Q: The target is a methyltransferase from Gammaproteobacteria: MSEQAKYLGQNKIVLSKGDIIDKELFHLVSDIIERYIPNPNQAHFLDVGGGNGSYADKLIGRYPGCQVTIVDPDENALNENNPNSRKNLIQAHYQSFDCFFKYDLIHFNWVLNHFVAPTYSKTHDLQLKGLKDAYDMLAPEGIVVIFENLYEGTDHSNIPGKRIYQLTSSTLIKTLIAKLGSNNAGVGVCFNSELFWREQLIKAGFSSVFSAHCYDFGNLNPIKKWLLGIENQRVGMIVGVKSD

The starting nanobody, numbered sequentially, is: QVQLQESGGGLVQAGGSLRLSCTTSGFTSNNYILSWFRQAPGEEREFVGEILVRRGRTRYADSVKGRFTISRDNAKNTFYLQMNSLKTEDTAVYYCARLSADGTYSFGLEGYNPWGQGTQVTVSS

Backbone model:
């Protein structure tokens, strides 16, 4: 990951809020759960990239009878989970994870931006495949919930996410960082606009899609905004409904 | 052009029943939530119950569960709020409102559009 793109994404999440899913965001998603999931206390949630289980713990706190599966490749993060018989911890990449159940809800909390491939086009294919796999793993009335940093240029264009991807995945930048002894090279991110995520959910087969503005972020100087083409940057929630 | 209109309010004795109506017009999609709210003088609007129209699924505030029921008459483009075992605490102006289920979702009451004009329910002891 280039330092510039890494700091752009991580700085906004870590420095401005501390907790990625705060009280207000959890209230929003719990409202969606209670509208669409008939029996949340009997539901099975999939938390993609759930790490140390802090989000899963909020779900179980709100819905004590639920089950939460966390899939995450990071063994160290999984080992930091508080023990709970309602959590199932799976060390795997989401793309190769074996699924024996249909989930009522699948959560992607700032995860899809890490679905990165060597080209921008293949990156978008990988992100779309992630959503198609989620569609297949959902129960018939299931939903997917995405929280993401949304970047938009003029006319809600996807240009800023493309530029961030190019900077974070550049081979030249990776080579320069490697020569300086840093281990930051090789990690890319691809952020997108709200419209992009809504369109991908439709392409993945979801019958209806809606989104919410959560909050604006970012204190990038005007020069960096201009170079990346950023007109708007915010956290958004995008929801796909499998069938209704 | 999309409109909601409540009717059926009035005065009723505690323990009695009342049925409110919410007539819809100009709706082009069935992918929405129809919600009932109430507001007592000097208080904020309070959620009462709702129906997720496409799925037909209802949910209710804890204060009215088991006493209030939402139903629909597709032929008349009308939703009903059947209120049974009324209490003096149920006295309020009752509103119906729409939330789109395929657009931009806003936190709280800002996402509802349109709202009805309200109908007064008064429960006497």
């Amino acid at each position: 990951m280039s330092e510039q793109a890494k700091y752009l994404g991580q700085n906004k999440i870590v420095l401005s809020k501390g907790d990625i899913i705060d009280k207000e965001l959890f209230h929003l998603v719990s409202d969606i759960i209670e509208r669409y999931i008939p029996n949340p206390n009997q539901a099975h949630f999939l938390d993609v990239g759930g790490g140390n289980g802090s989000y899963a713990d909020k779900l179980i706190g709100r819905y004590p009878g639920c089950q939460v599966t966390i899939v995450d490749p990071d063994e160290n993060a999984l080992n930091e989970n508080n023990p709970n018989s309602r959590k199932n911890l799976i060390q795997a990449h989401y793309q190769s994870f074996d699924c024996f159940f249909k989930y009522d809800l699948i959560h992607f909390n700032w995860v899809l931006n890490h679905f990165v491939a060597p080209t921008y086009s293949k990156t978008h294919d990988l992100q779309l495949k992630g959503l198609k796999d989620a569609y297949d793993m959902l129960a018939p009335e299931g939903i997917v919930v995405i929280f993401e940093n949304l970047y938009e240029g003029t006319d809600h264009s996807n240009i800023p996410g493309k530029r961030i991807y190019q900077l974070t995945s550049s081979t030249l930048i990776k080579t320069l960082i490697a020569k300086l002894g840093s281990n930051n090279a090789g990690v890319g991110v691809c952020f997108n606009s709200e419209l992009f995520w809504r369109e991908q959910l439709i392409k993945a087969g979801f019958s209806s899609v809606f989104s919410a503005h959560c909050y604006d972020f970012g204190n990038l100087n005007p020069i960096k905004k201009w170079l990346l083409g950023i007109e708007n940057q915010r956290v958004g929630m995008i929801v796909g409904v499998k069938s209704d | 052009q999309v409109q909601l209109q409540e009717s059926g309010g009035g005065l009723v004795q505690a323990g009695g029943s009342l049925r409110l109506s919410c007539t819809t017009s100009g709706f082009t999609s069935n992918n929405y939530i129809l919600s009932w709210f109430r507001q007592a003088p000097g208080e904020e609007r309070e959620f009462v119950g709702e129906i997720l129209v496409r799925r037909g699924r209802t949910r209710y505030a804890d204060s009215v569960k088991g006493r209030f029921t939402i139903s629909r008459d597709n032929a008349k483009n009308t939703f009903y709020l059947q209120m049974n075992s009324l209490k003096t605490e149920d006295t309020a102006v009752y509103y119906c409102a729409r939330l789109s289920a395929d657009g931009t979702y806003s936190f709280g009451l800002e996402g509802y559009n349109p709202w009805g004009q309200g109908t007064q329910v008064t429960v006497s002891s």

A: All structures and binding effects here come from computation rather than measurement.

Q: What is the verdict on the binder swaps D102I+G103P+Y112E?

A: Strongly detrimental, by prediction. In the baseline, these CDR3 positions hydrogen-bond to the target: D102's backbone to R198, G103's backbone to that of S211, and Y112 to R35. The mutant has no reliable pose. Proline lacks a backbone NH and may disrupt the pairing, but no swap can be blamed individually.

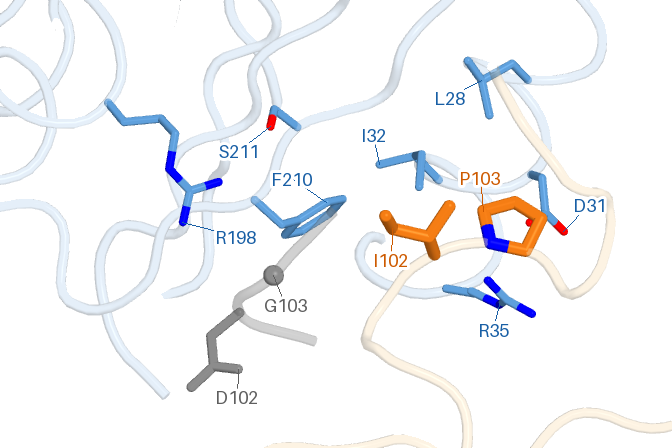
G103P and D102I overlaid on the baseline pose, with old side chains gray, new ones orange, and target residues, including R198 and S211, blue. Only one of the repeated predictions is pictured each time, with dashes for its possible hydrogen bonds; the text counts only contacts that most of the models share.

Q: Does Y105E lose or gain affinity relative to the baseline?

A: It loses a great deal of predicted affinity. The tyrosine rests against target L28, I32, F210 and A212 and hydrogen-bonds to R35 and the S211 backbone. With glutamate, the binder cannot be placed confidently, plausibly because a charge suits this hydrophobic patch poorly.

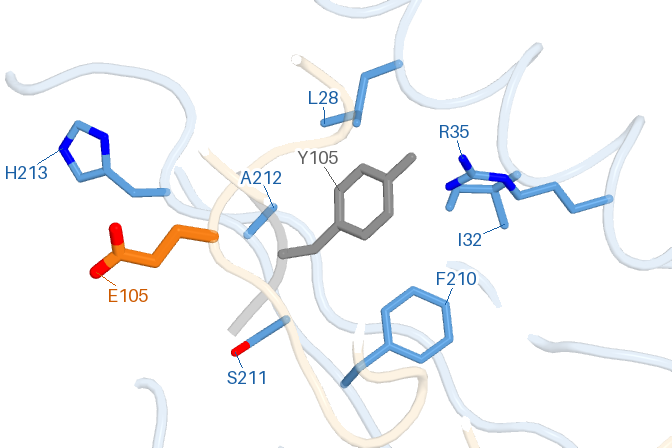
Y105E overlaid on the baseline pose, with target L28, I32, R35 and F210.

Q: Summarise the binding consequence of Y105F.

A: Greatly reduced binding is predicted. Phenylalanine keeps the ring, yet no dependable pose emerges. Tyrosine's hydroxyl, the likely partner of target R35, may matter in this baseline.

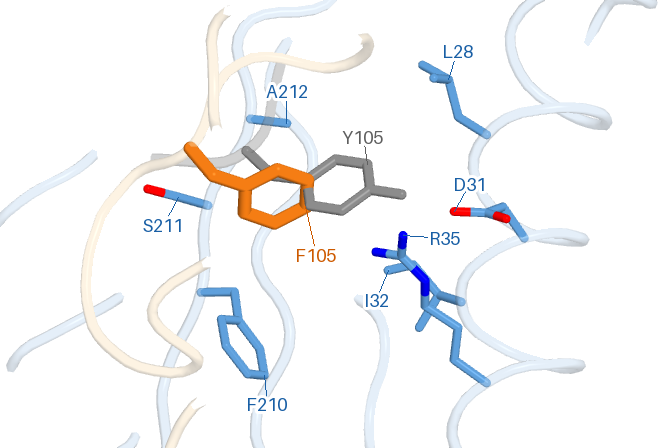
Y105F with target L28, D31, R35 and F210.

Q: With R54H+R57L+D102V, is binding tightened or loosened?

A: Much loosened, as modelled. In CDR2, H54 gives up arginine's salt bridge to target D244. L57 lies against target Y36 and P38 but loses the hydrogen bonds to the backbone of E34, R35 and I37. V102 loses the bond to target R198 and only grazes S208 through F210. Together, these polar losses probably explain the drop.

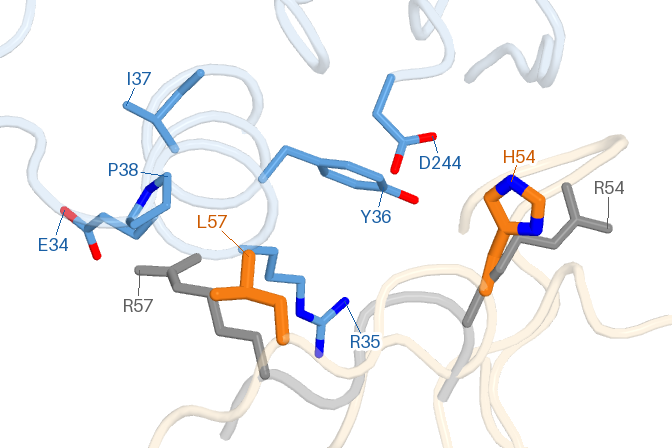
R57L and R54H with target E34 through P38 and D244.

Q: Does E50Q+A101Y+F107H improve binding, or is it a liability?

A: It's a large predicted liability. In the baseline, E50 forms a salt bridge with target R35, A101 brushes target Y36, S208 and F210, and F107 leans on target L28. The mutant's placement is uncertain, so lost charge, crowding and weaker hydrophobic contact all remain possible causes.

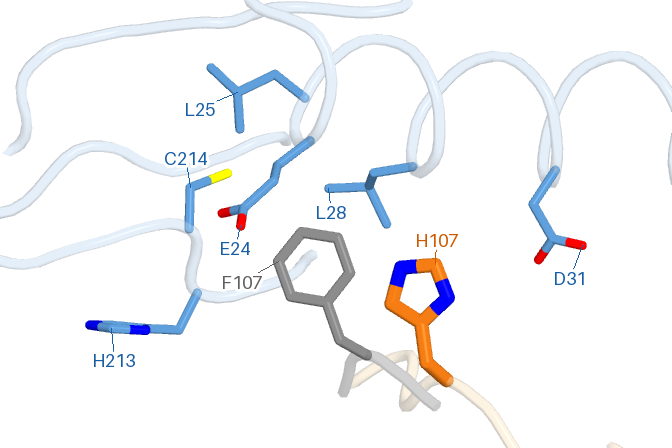
F107H with target E24, L28 and C214.

Q: Verdict on R55F?

A: Beneficial in the prediction, and it becomes the baseline. Arginine hydrogen-bonds to the target backbone at Y36, E141 and S243, whereas phenylalanine lies against E141, V241 and S243. Binder R54 loses its salt bridge, while binder N31 gains contacts with target S207 and S208. The new contacts appear to outweigh the losses.

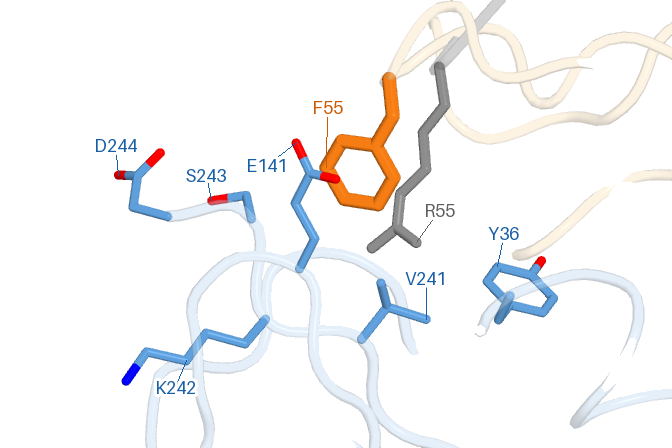
R55F with target Y36, E141, V241 and S243.

Q: Does R57N lose or gain affinity against this baseline?

A: Predicted affinity falls sharply. Here the arginine bonds to the backbone of target Y36, touches P38 and forms a salt bridge with E141. The mutant finds no convincing pose; asparagine is neutral and probably too short to substitute.

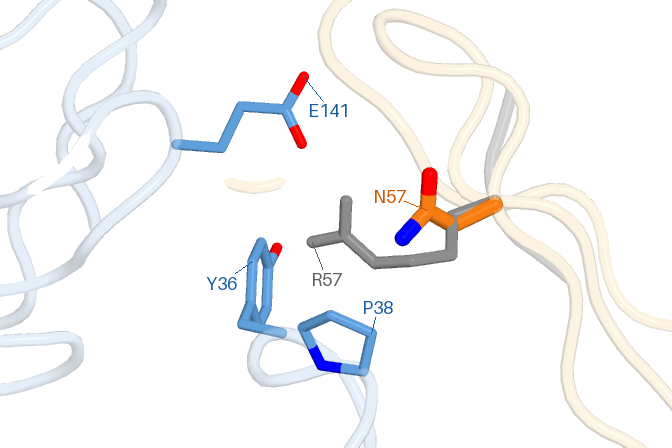
R57N overlaid on the baseline pose, with target Y36, P38 and E141.

Q: Summarise what F55R+A101L+F107L does to binding.

A: Enhanced binding is expected, making this the baseline. The restored R55 recovers its hydrogen bonds and binder R54 its salt bridge, while N31's contacts go. L101 touches target F210, as alanine does. At 107, phenylalanine's contacts with target L28, A212 and M237 give way to leucine's with H27, L28 and D31. Only the two leucines now differ from the start, so they share the credit for the gain over it, in unknown proportion.

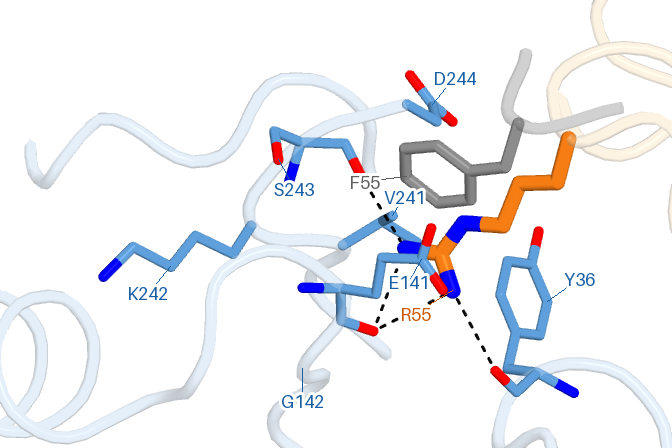
F55R with target Y36, E141, S243 and D244.

Q: With L52F+L101I+G103S, is binding tightened or loosened?

A: Greatly loosened, by the look of the prediction. In the baseline, L52 touches target Y36, L101 touches target F210, and G103's backbone bonds to target R198 and S211. No trustworthy pose remains. Added bulk or altered branching may fit poorly, but the swaps' effects cannot be separated.

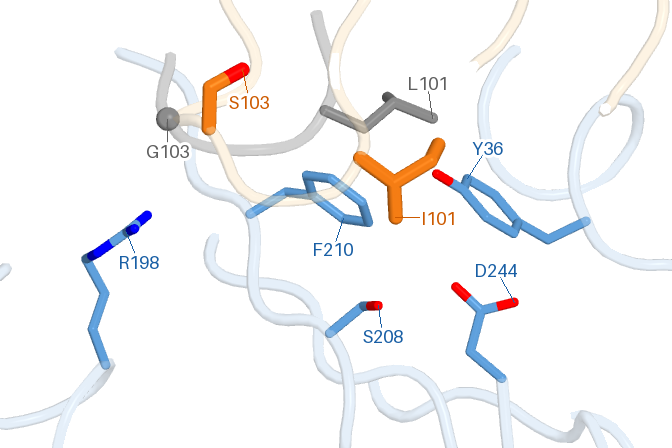
G103S and L101I with target R198, S208 and F210.

Q: Is N30S+L99R+L107F an improvement or a liability?

A: It's a predicted liability. Position 30 makes no lasting contact either way. L99 only skims target R35, and arginine there brings two positive charges together, a plausible cost. F107 returns to target L28, A212 and M237, and binder Y112 loses its bond to target R35. Blame may be shared.

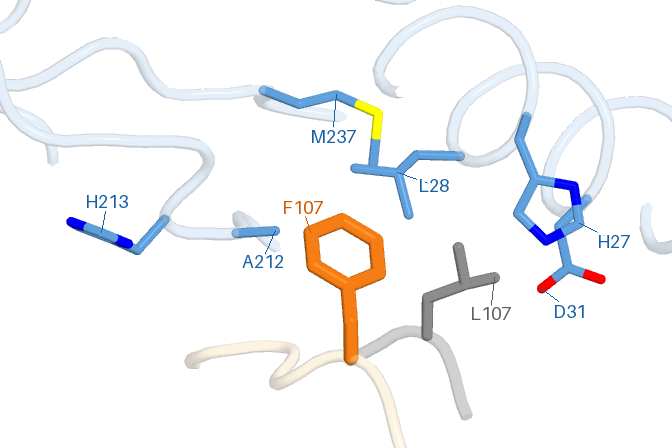
L107F with target H27, L28, D31, A212 and M237.

Q: Verdict on R59K?

A: About neutral, as computed, so R59 stays. Lysine loses arginine's salt bridges to target D31 and E34 while remaining near the positive R35. The contacts don't explain why this costs so little.

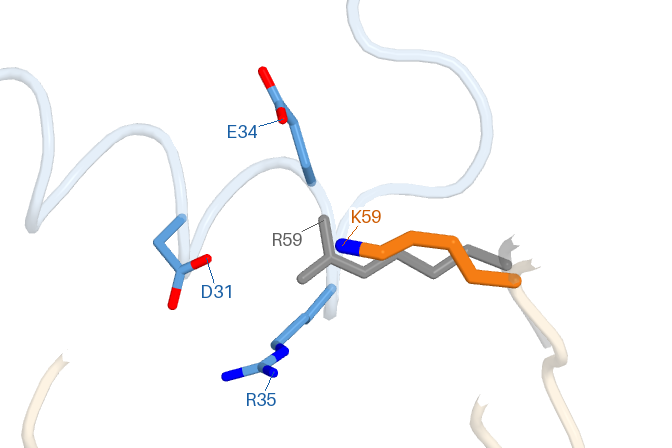
R59K with target D31, E34 and R35.

Q: On the present baseline, does Y105F lose or gain affinity?

A: It gains predicted affinity and is carried forward. Hydrogen bonds to target D31 and R35 go, as does contact with I32. Phenylalanine keeps target L28 and F210, adds packing against S211 and A212, and extends the backbone pairing from S211 to H213. Binder T104 also gains a hydrogen bond to target E194. The earlier Y105F mutant differs only in lacking A101L+F107L, so one or both leucines may let the loop settle without the hydroxyl.

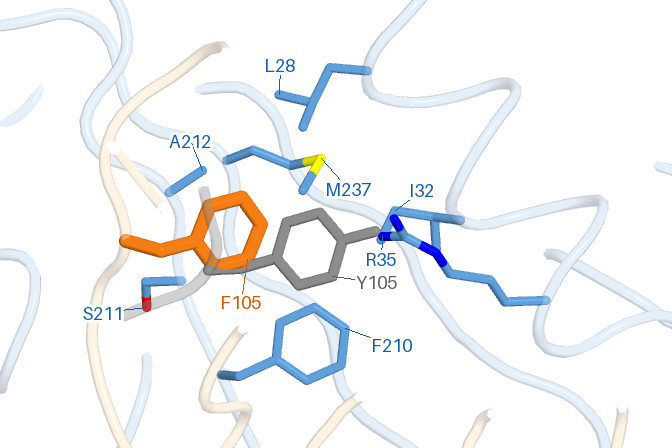
Y105F with target L28, F210, S211 and A212.

Q: Summarise the binding consequence of R54K.

A: Predicted binding is essentially unaltered, and the baseline keeps R54. Lysine preserves both the packing and the salt bridge with target D244, suggesting that either positive side chain serves.

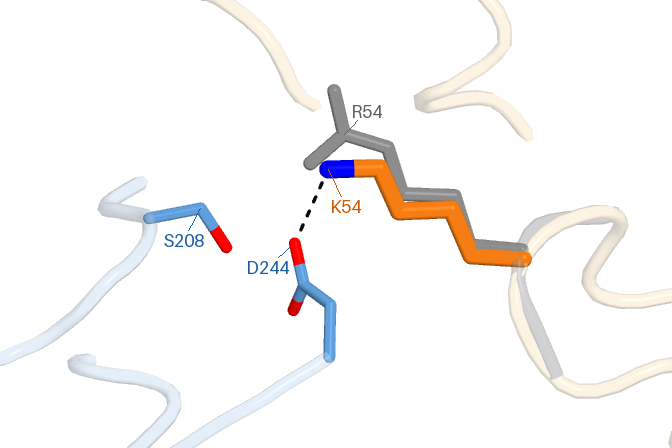
R54K with target S208 and D244.

Q: With R57K, is binding tightened or loosened?

A: Seemingly neither in the model, so the baseline stands. Arginine bonds to the target backbone at E34, R35 and I37, and lysine at E34, I37 and P38. Unlike asparagine or leucine, both offer a long, positive hydrogen-bond donor, which is probably what counts.

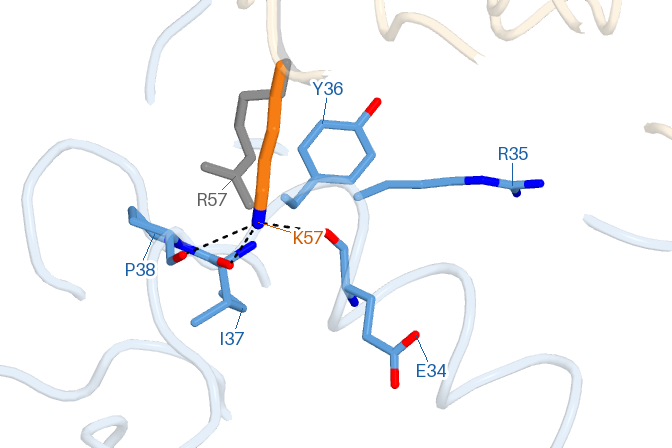
R57K with target E34 through P38.

Q: Which design is best overall?

A: The one carrying A101L+Y105F+F107L, predicted to bind far better than the start, with a confidently modelled interface: QVQLQESGGGLVQAGGSLRLSCTTSGFTSNNYILSWFRQAPGEEREFVGEILVRRGRTRYADSVKGRFTISRDNAKNTFYLQMNSLKTEDTAVYYCARLSLDGTFSLGLEGYNPWGQGTQVTVSS

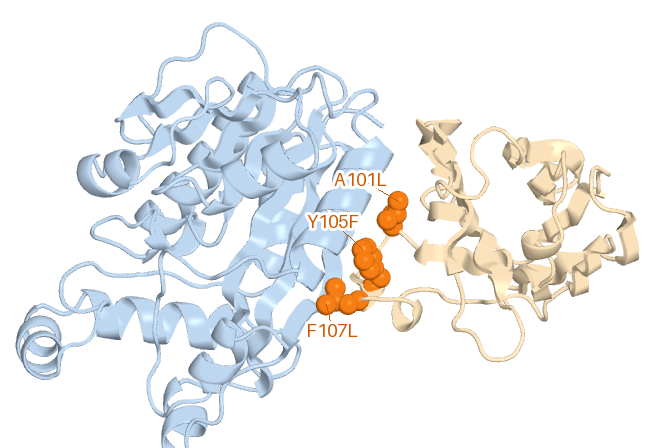
The final complex, with the target pale blue, the binder pale orange and side chains that differ from the start as orange spheres.

Q: What does this target want from a binder?

A: The predictions favor a CDR3 that pairs its backbone with target S211 and H213 and covers the patch around L28, F210 and A212 with hydrophobic side chains. Leucines at binder 101 and 107 with phenylalanine at 105 do best; with the original neighbours, tyrosine is preferred at 105.

In CDR2, they favor a long, positive side chain at 57 to reach the target backbone, and accept arginine or lysine at 54 and 59. The best design also keeps binder E50 paired with target R35, and binder R55 bonded to target loops, although phenylalanine at 55 improves on the start.

They disfavor glutamate at 105 and asparagine at 57. Less certainly, since those swaps come in groups, they argue against replacing binder G103, neutralising binder E50, or placing a positive charge at 99, beside target R35.